Designing a minibinder against a MobB domain

The binder covers a stretch of β-sheet and a neighbouring helix on its target, the molybdopterin-guanine dinucleotide biosynthesis protein B (MobB) domain-containing protein from Thermoprotei. In the 83-residue starting design, two strands pair with target strands through backbone hydrogen bonds, while two helices rest against a largely hydrophobic surface. All structures and binding effects here are computed predictions, not experimental findings.

Target: MLLVAITGRKKSGKTRLAESLANTLSGKWKVAFMKHIHHAGEPLDRVGSDTYRLTEAGAKAVIGVSPDAIFLRAKMNGEDFDLALKLLEVVCSDCELVLIEGFHTLLSKRDEVTRIYVAQDDDEASSVAKESPAPSFIYCESCKIEEASGIKILKSVKELADVIEEMLVG

Starting binder: RRRFFLVLSIEFEPGDDDDDDDDDRQELISKLAEFLAAAAEKEEEDDDDDDDDDDDDIEFIAQLARKAGVKSASLSEYFYDDE

Backbone model:
Amino acid sequence: MLLVAITGRKKSGKTRLAESLANTLSGKWKVAFMKHIHHAGEPLDRVGSDTYRLTEAGAKAVIGVSPDAIFLRAKMNGEDFDLALKLLEVVCSDCELVLIEGFHTLLSKRDEVTRIYVAQDDDEASSVAKESPAPSFIYCESCKIEEASGIKILKSVKELADVIEEMLVG
Amino acid sequence: RRRFFLVLSIEFEPGDDDDDDDDDRQELISKLAEFLAAAAEKEEEDDDDDDDDDDDDIEFIAQLARKAGVKSASLSEYFYDDE
Repeated sequence: MLLVAITGRKKSGKTRLAESLANTLSGKWKVAFMKHIHHAGEPLDRVGSDTYRLTEAGAKAVIGVSPDAIFLRAKMNGEDFDLALKLLEVVCSDCELVLIEGFHTLLSKRDEVTRIYVAQDDDEASSVAKESPAPSFIYCESCKIEEASGIKILKSVKELADVIEEMLVG
Repeated sequence: RRRFFLVLSIEFEPGDDDDDDDDDRQELISKLAEFLAAAAEKEEEDDDDDDDDDDDDIEFIAQLARKAGVKSASLSEYFYDDE
């Protein structure tokens, strides 16, 4: 199971990149998703809204069932990346790839996670490439440079997908 | 205070006409609920070295998920601050 995290500043296009990458890879590879979201207020969707309200009323866990999917919402005492990863491994043990959006602080020290940083220009790419620890790769559609401090800069979803596929077979 | 939630979403392969698919999904749901309830109770204990029994349950749940035909999974951790 390969762990790939997509990180970057807000409105950098992380979510769009994650969706495009998932669409490209899911035809050949079994992909799971992990998100870490800071919200002020409302739940993300209507099913989540119903289960959110029941959880607020005192339920520790609520299950929503639809024709082709199950949603489970549980109250937590804190962030727990290891529990989140274990749950995905359990329910999707044949998943080959996990695409992660968020968890930036928790993942910066995890060597088993391939980190992709979405940069907006050459200056940002050069700056993040010098950080310790540096990202594994930089994604930057608008960059002119091809690498920064030894870190390869990928300029399209296809290039990124090709790199990820090499890691999946290798 | 910061409040935390986990949402697990499981998408299944399109079912055939066999009723066994519904039973497998119900057993998966039941075992996941048990697993999460146990994890919540353990949060008050400091020692995390006691994982042998958890490994057996995990493998059983993984077998149930394969039998139920899980197509994809997504997990979100939400947090927000009290105002």

Mutations are always in the binder, and each trial is built on, and compared with, the best design so far.

Trial 1. Problem: Following L36Y/A65Y/K71D/S76I, written from here on as L36→Y/A65→Y/K71→D/S76→I, how does predicted binding compare with the start? Solution: It is far worse, and the start stays. Binder L36 sits against target L72 and L87, and binder A65 against target V91. Tyrosines may crowd these hydrophobic spots, but the variant has no reliable pose to confirm it.

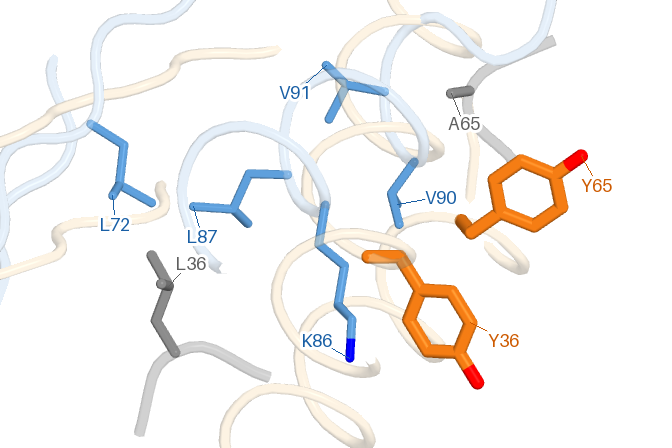
L36→Y/A65→Y laid onto the earlier pose near target L72, L87 and V91, with old side chains gray, new ones orange and target residues blue. Here and below, any dashes link polar atoms that lie close in one sampled model; only those that persist from model to model count as bonds in the text.

Trial 2. Problem: Is F4→L/S72→F/E77→N/F79→H likely to hurt the interaction? Solution: Yes, it likely does, and the mutations are dropped. In the start, binder F4 lies against target M76, E77 reaches target D80 and F103, and F79 covers target H36 to H38. Smaller side chains could loosen both strands, though the variant's placement is uncertain and no mutation can be singled out.

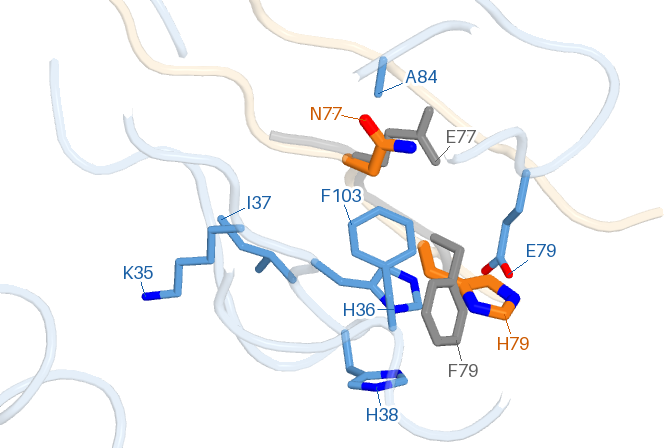
E77→N/F79→H near target H36, I37, H38 and F103.

Trial 3. Problem: True or false: F4→L/L75→Y/E77→S/Y80→F would cost the binder some binding. Solution: True, the predicted loss is large, so the start stays. Binder L75 nestles among target A84, L87 and L88, where tyrosine may not fit, and phenylalanine at 80 lacks the hydroxyl for hydrogen bonding to target E56. Without a dependable pose, these remain suspicions.

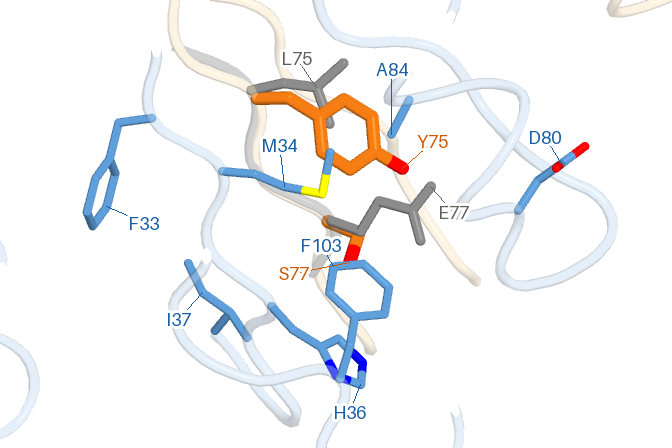
L75→Y/E77→S near target F33, A84, D80 and F103.

Trial 4. Problem: The L75→V/D81→E variant is a better binder. Agree or disagree? Solution: Agree, it is predicted to bind better and becomes the best design so far. On the second strand, V75 keeps the backbone bonds to target F33 and K35 and still touches target A84 and L88, but leaves L87. Binder E81 grazes target H38 and H39, which aspartate did not steadily reach. Valine's preference for strands may help, though the mutations share the credit.

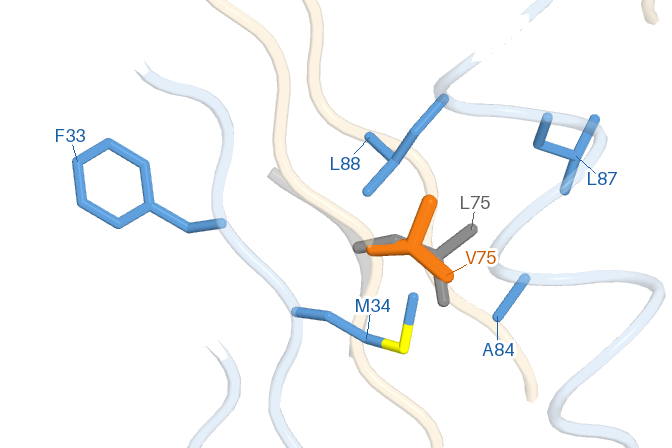
L75→V beside target F33, A84, L87 and L88.

Trial 5. Problem: What happens to affinity when I61→E is introduced? Solution: Predicted affinity falls sharply, and I61 stays. This isoleucine in the second helix leans on target V90, while the glutamate variant cannot be placed with confidence. The likely cost is forcing a charge against a hydrophobic side chain that offers it no partner.

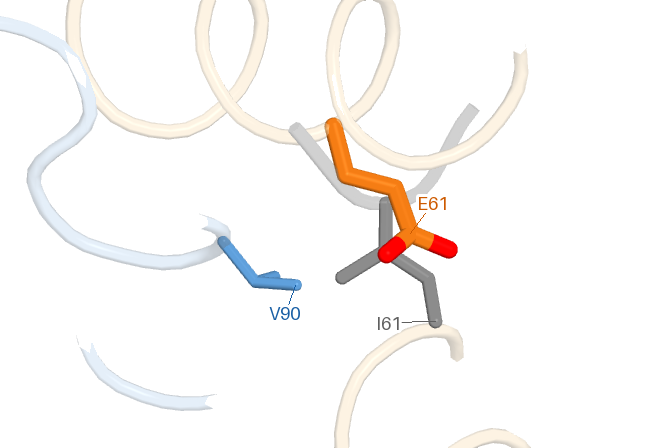
I61→E beside target V90.

Trial 6. Problem: Does E77→D compromise recognition of the target? Solution: Yes, in the prediction it does, so E77 stays. Aspartate preserves the strand's backbone bonds to target K35 and I37 and its contact with target F103, but loses target D80, including a hydrogen bond to that residue's backbone. Since the charge is unchanged, glutamate's extra reach appears to matter.

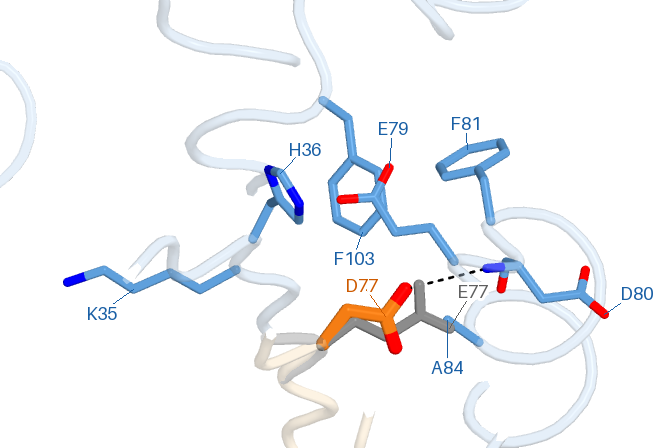
E77→D near target K35, D80 and F103.

Trial 7. Problem: Following S9→Q/E77→R/E81→Y, how does the binder compare with the best design so far? Solution: It is predicted to bind far worse and is set aside. Binder S9 and E81 only brush the target, whereas E77 bonds to the backbone of target D80. Arginine cannot accept that hydrogen bond, a plausible cause, although no trustworthy pose emerges.

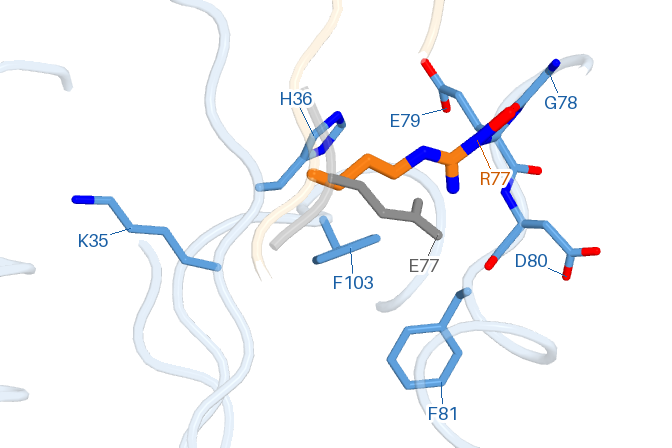
E77→R near target K35, E79, D80 and F103.

Trial 8. Problem: Is F4→L/E41→R/A62→S/E77→D likely to hurt the interaction? Solution: Yes, severely by prediction, and nothing is kept. E77→D alone costs less, so the other mutations probably add harm. Binder E41 forms a salt bridge with target K60, which arginine would turn into repulsion, and leucine may cover target M76 to E79 less well than F4. The variant's pose is too uncertain to check.

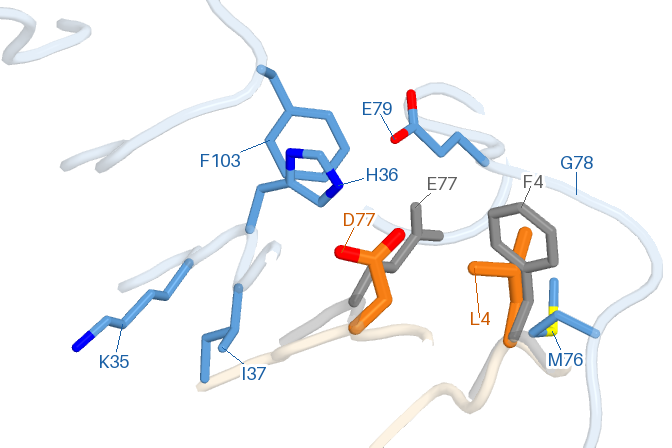
E77→D/F4→L near target K35, M76, G78 and F103.

Trial 9. Problem: True or false: L8→M would cost the binder some binding. Solution: True, predicted binding drops, and L8 stays. On the first strand, methionine retains the backbone bond to target L72 and the contact with target V91, and even reaches target L87. These contacts do not explain the loss, though a more flexible side chain may cost more to hold still.

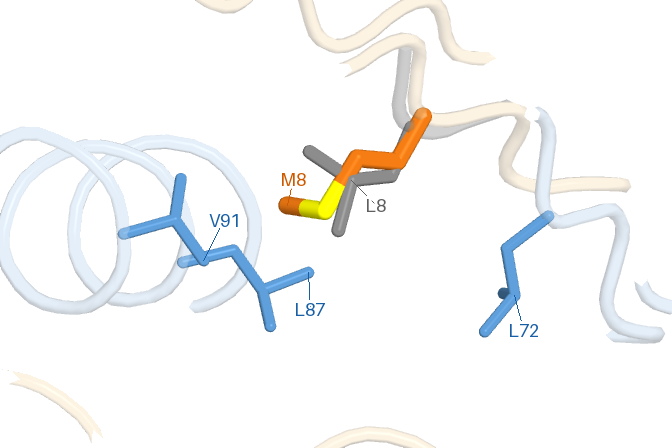
L8→M among target L72, L87 and V91.

Trial 10. Problem: The R1→K/R25→E/E77→S variant is a better binder. Agree or disagree? Solution: Disagree, it is predicted to bind worse and is dropped. Binder position 1 makes no lasting contact either way. Glutamate at 25 gives up arginine's hydrogen bond to the backbone of target P67, and serine at 77, like aspartate, loses target D80. Either loss could contribute.

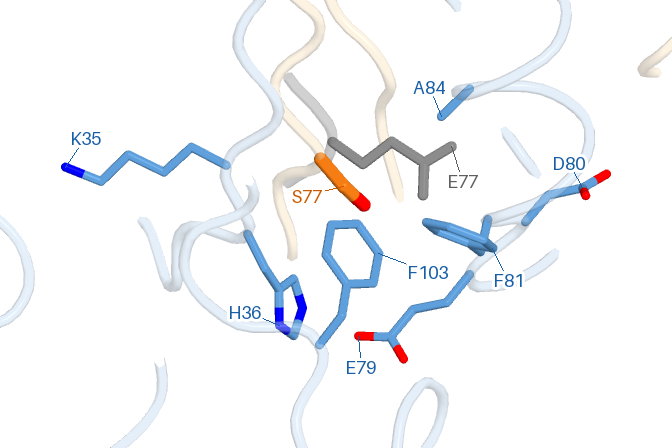
E77→S near target K35, D80 and F103.

Trial 11. Problem: What happens to affinity when V7→E is introduced? Solution: Predicted affinity rises, and the mutation is carried forward. On the first strand, valine touches target F71 and R73. Glutamate keeps the F71 contact and forms a salt bridge with target R46. An acid seems well suited to this arginine-rich patch, even as binder R66 loses its hydrogen bond to target S93.

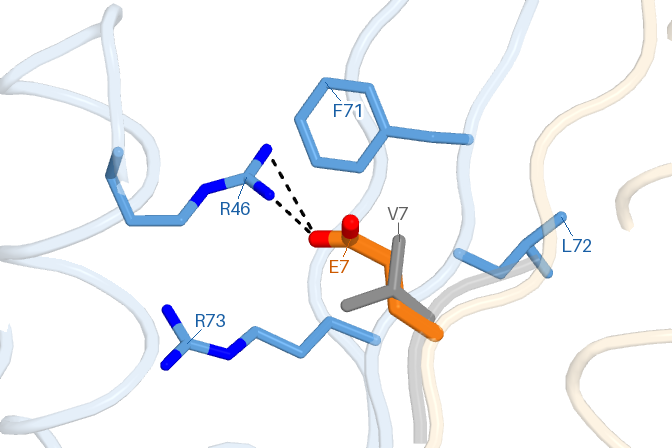
V7→E near target R46, F71 and R73.

Trial 12. Problem: Does E7→W/L8→I compromise recognition? Solution: Yes, modelled recognition suffers, and neither is kept. Tryptophan spreads over target P43, L44, V47, F71 and R73 but gives up the salt bridge to target R46. Isoleucine at 8 touches target L72 and V91, as leucine does. Broader coverage may not make up for the lost charge, though the two mutations are not tested separately.

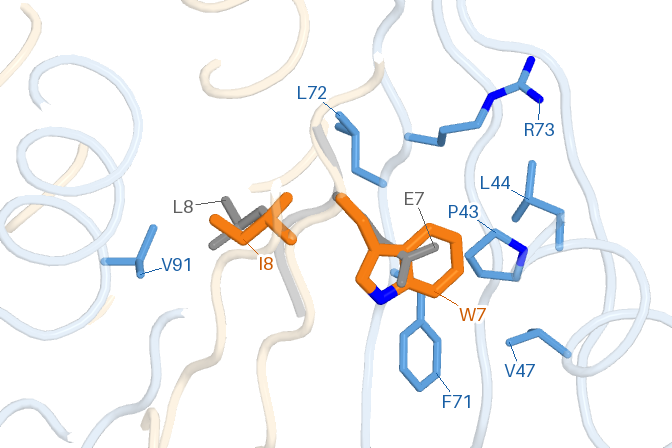
E7→W/L8→I near target P43, L44, F71, L72 and V91.

Trial 13. Problem: Following L6→F/E77→Q/Y80→K, how does the binder compare with the best design so far? Solution: Predicted binding is far worse, and the variant is discarded without a credible pose. Binder L6 fits among target M76, L83 and L87, where a ring may be too bulky. Glutamine removes the charge at 77, and lysine replaces a ring lying against target H39 and E42. The cause stays unresolved.

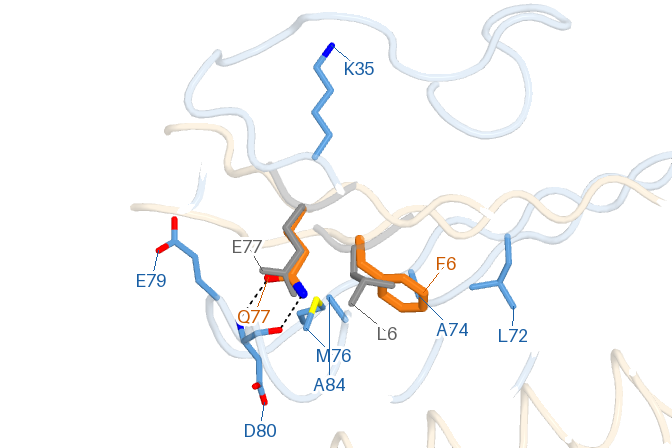
E77→Q/L6→F near target K35, A74, M76 and D80.

Trial 14. Problem: Is I10→V/I29→A/E43→Q/E44→A likely to hurt the interaction? Solution: No, it is predicted to help, and all four are carried forward. Binder V10 keeps its backbone bond to target I70 and its contact with target V91. In the first helix, A29 lets go of target I63, which binder A33 picks up, and A44 skims target N77. Where E43 hardly touches that residue, Q43 hydrogen bonds to the backbone of target N77 and G78. This may drive the gain, which comes even though binder E7's salt bridge drops out.

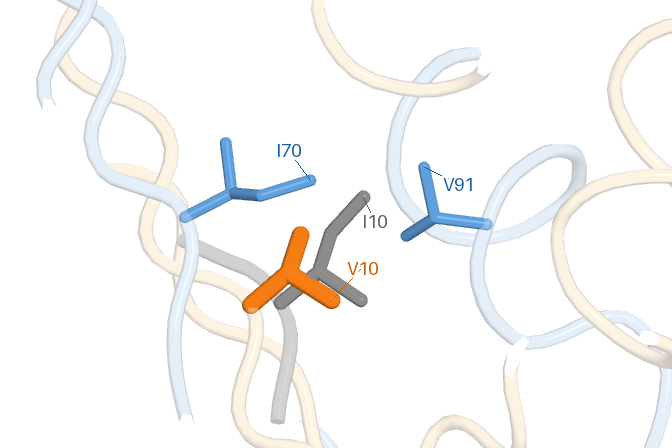
I10→V beside target I70 and V91.

Trial 15. Problem: True or false: L28→R/L32→E/I61→L/A73→K would cost the binder some binding. Solution: True, a large loss is predicted, and the set is rejected. Binder L28 rests on target I70, L32 on target L72 and V91, and A73 pairs with target F33. Charges in such hydrophobic surroundings are probably costly, much as with I61→E. No convincing pose is found, and leucine at 61 cannot be judged separately.

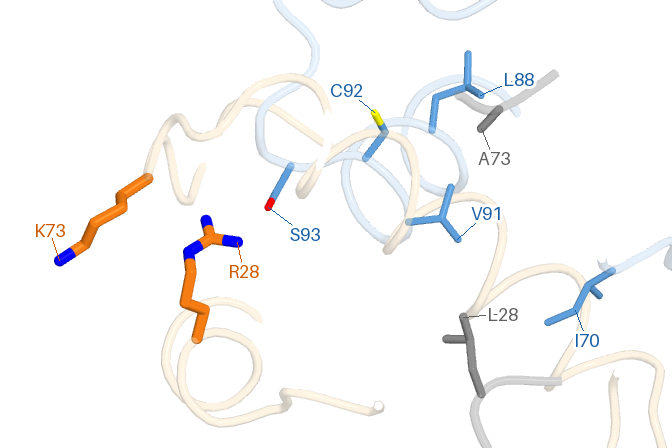
A73→K/L28→R laid onto the earlier pose near target I70, L88 and V91.

Trial 16. Problem: The A37→L/A62→R/F79→Y variant is a better binder. Agree or disagree? Solution: Agree, it is predicted to bind better and becomes the best design so far. Leucine at 37 settles against target K60 and A61, where alanine scarcely reaches. Binder R62 forms a salt bridge with target E89, despite the like charge of target K86 nearby. Binder Y79 keeps the contact with target H38 and adds backbone bonds to target I37 and H39, extending the strand pairing. Any of these could contribute.

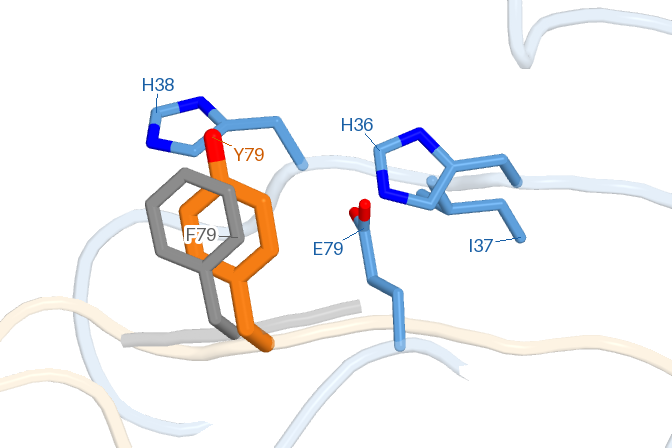
F79→Y beside target H36, I37 and H38.

Trial 17. Problem: What happens to affinity when D22→A is introduced? Solution: Predicted affinity holds about steady, so D22 stays. Neither side chain at this position in the first helix makes a lasting contact with the target, which probably explains the indifference.

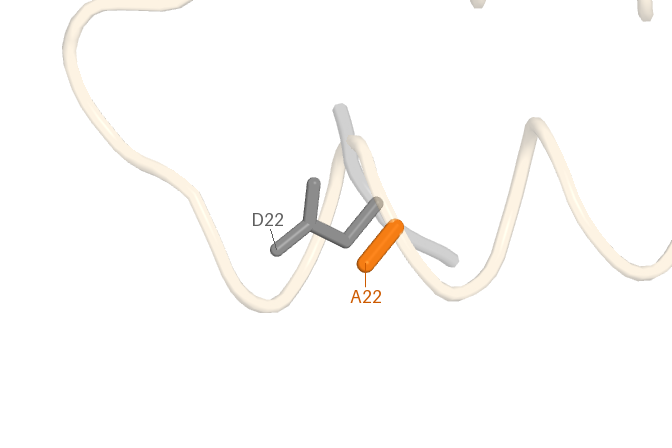
D22→A, with no target residue close enough to be drawn.

Trial 18. Problem: Does F5→Q/L6→I/E7→M/Q43→M compromise recognition? Solution: Yes, it is predicted to, and the mutations are dropped. Binder Q5 loses phenylalanine's contacts with target T55 and K75, while I6 keeps leucine's partners. Binder E7, by now bridging to target R46 and R73, loses those bonds as methionine, and M43 touches more of the target's loop but no longer hydrogen bonds to it. Trading polar bonds for nonpolar contact plausibly contributes.

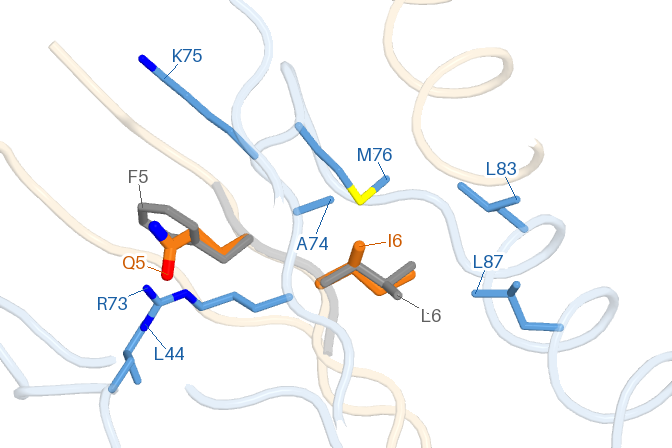
L6→I/F5→Q near target L44, R73, M76 and L87.

The best design overall comes from trial 16. It carries V7→E/I10→V/I29→A/A37→L/E43→Q/E44→A/A62→R/L75→V/F79→Y/D81→E and is predicted to bind far better than the start, with a confidently modelled interface.

Final binder: RRRFFLELSVEFEPGDDDDDDDDDRQELASKLAEFLLAAAEKQAEDDDDDDDDDDDDIEFIRQLARKAGVKSASVSEYYYEDE

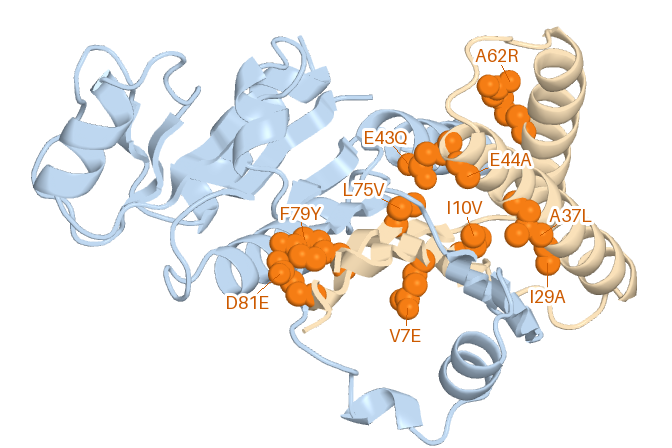
The final complex, with the target pale blue, the binder pale orange and side chains that differ from the start as orange spheres.

So what does this target want? The predictions favor two paired strands, with binder residues 4 to 12 running along target D68 to M76, and binder residues 73 to 79 along target F33 to H39. They favor aliphatic side chains at binder positions 6, 8, 32, 36, 61 and 75, facing the hydrophobic surface around target L72 and L83 to V91.

Around that core, they favor well-placed polar groups. Single mutations support glutamate at binder 7, near target R46 and R73, and at binder 77, reaching the backbone of target D80. Binder Q43, R62, L37, V75 and Y79 are supported only in combination. The predictions disfavor charges against the hydrophobic surface, shortening E77, methionine at 8 and, less certainly, large rings in place of the core's aliphatic residues. Touching more of the target does not by itself improve predicted binding.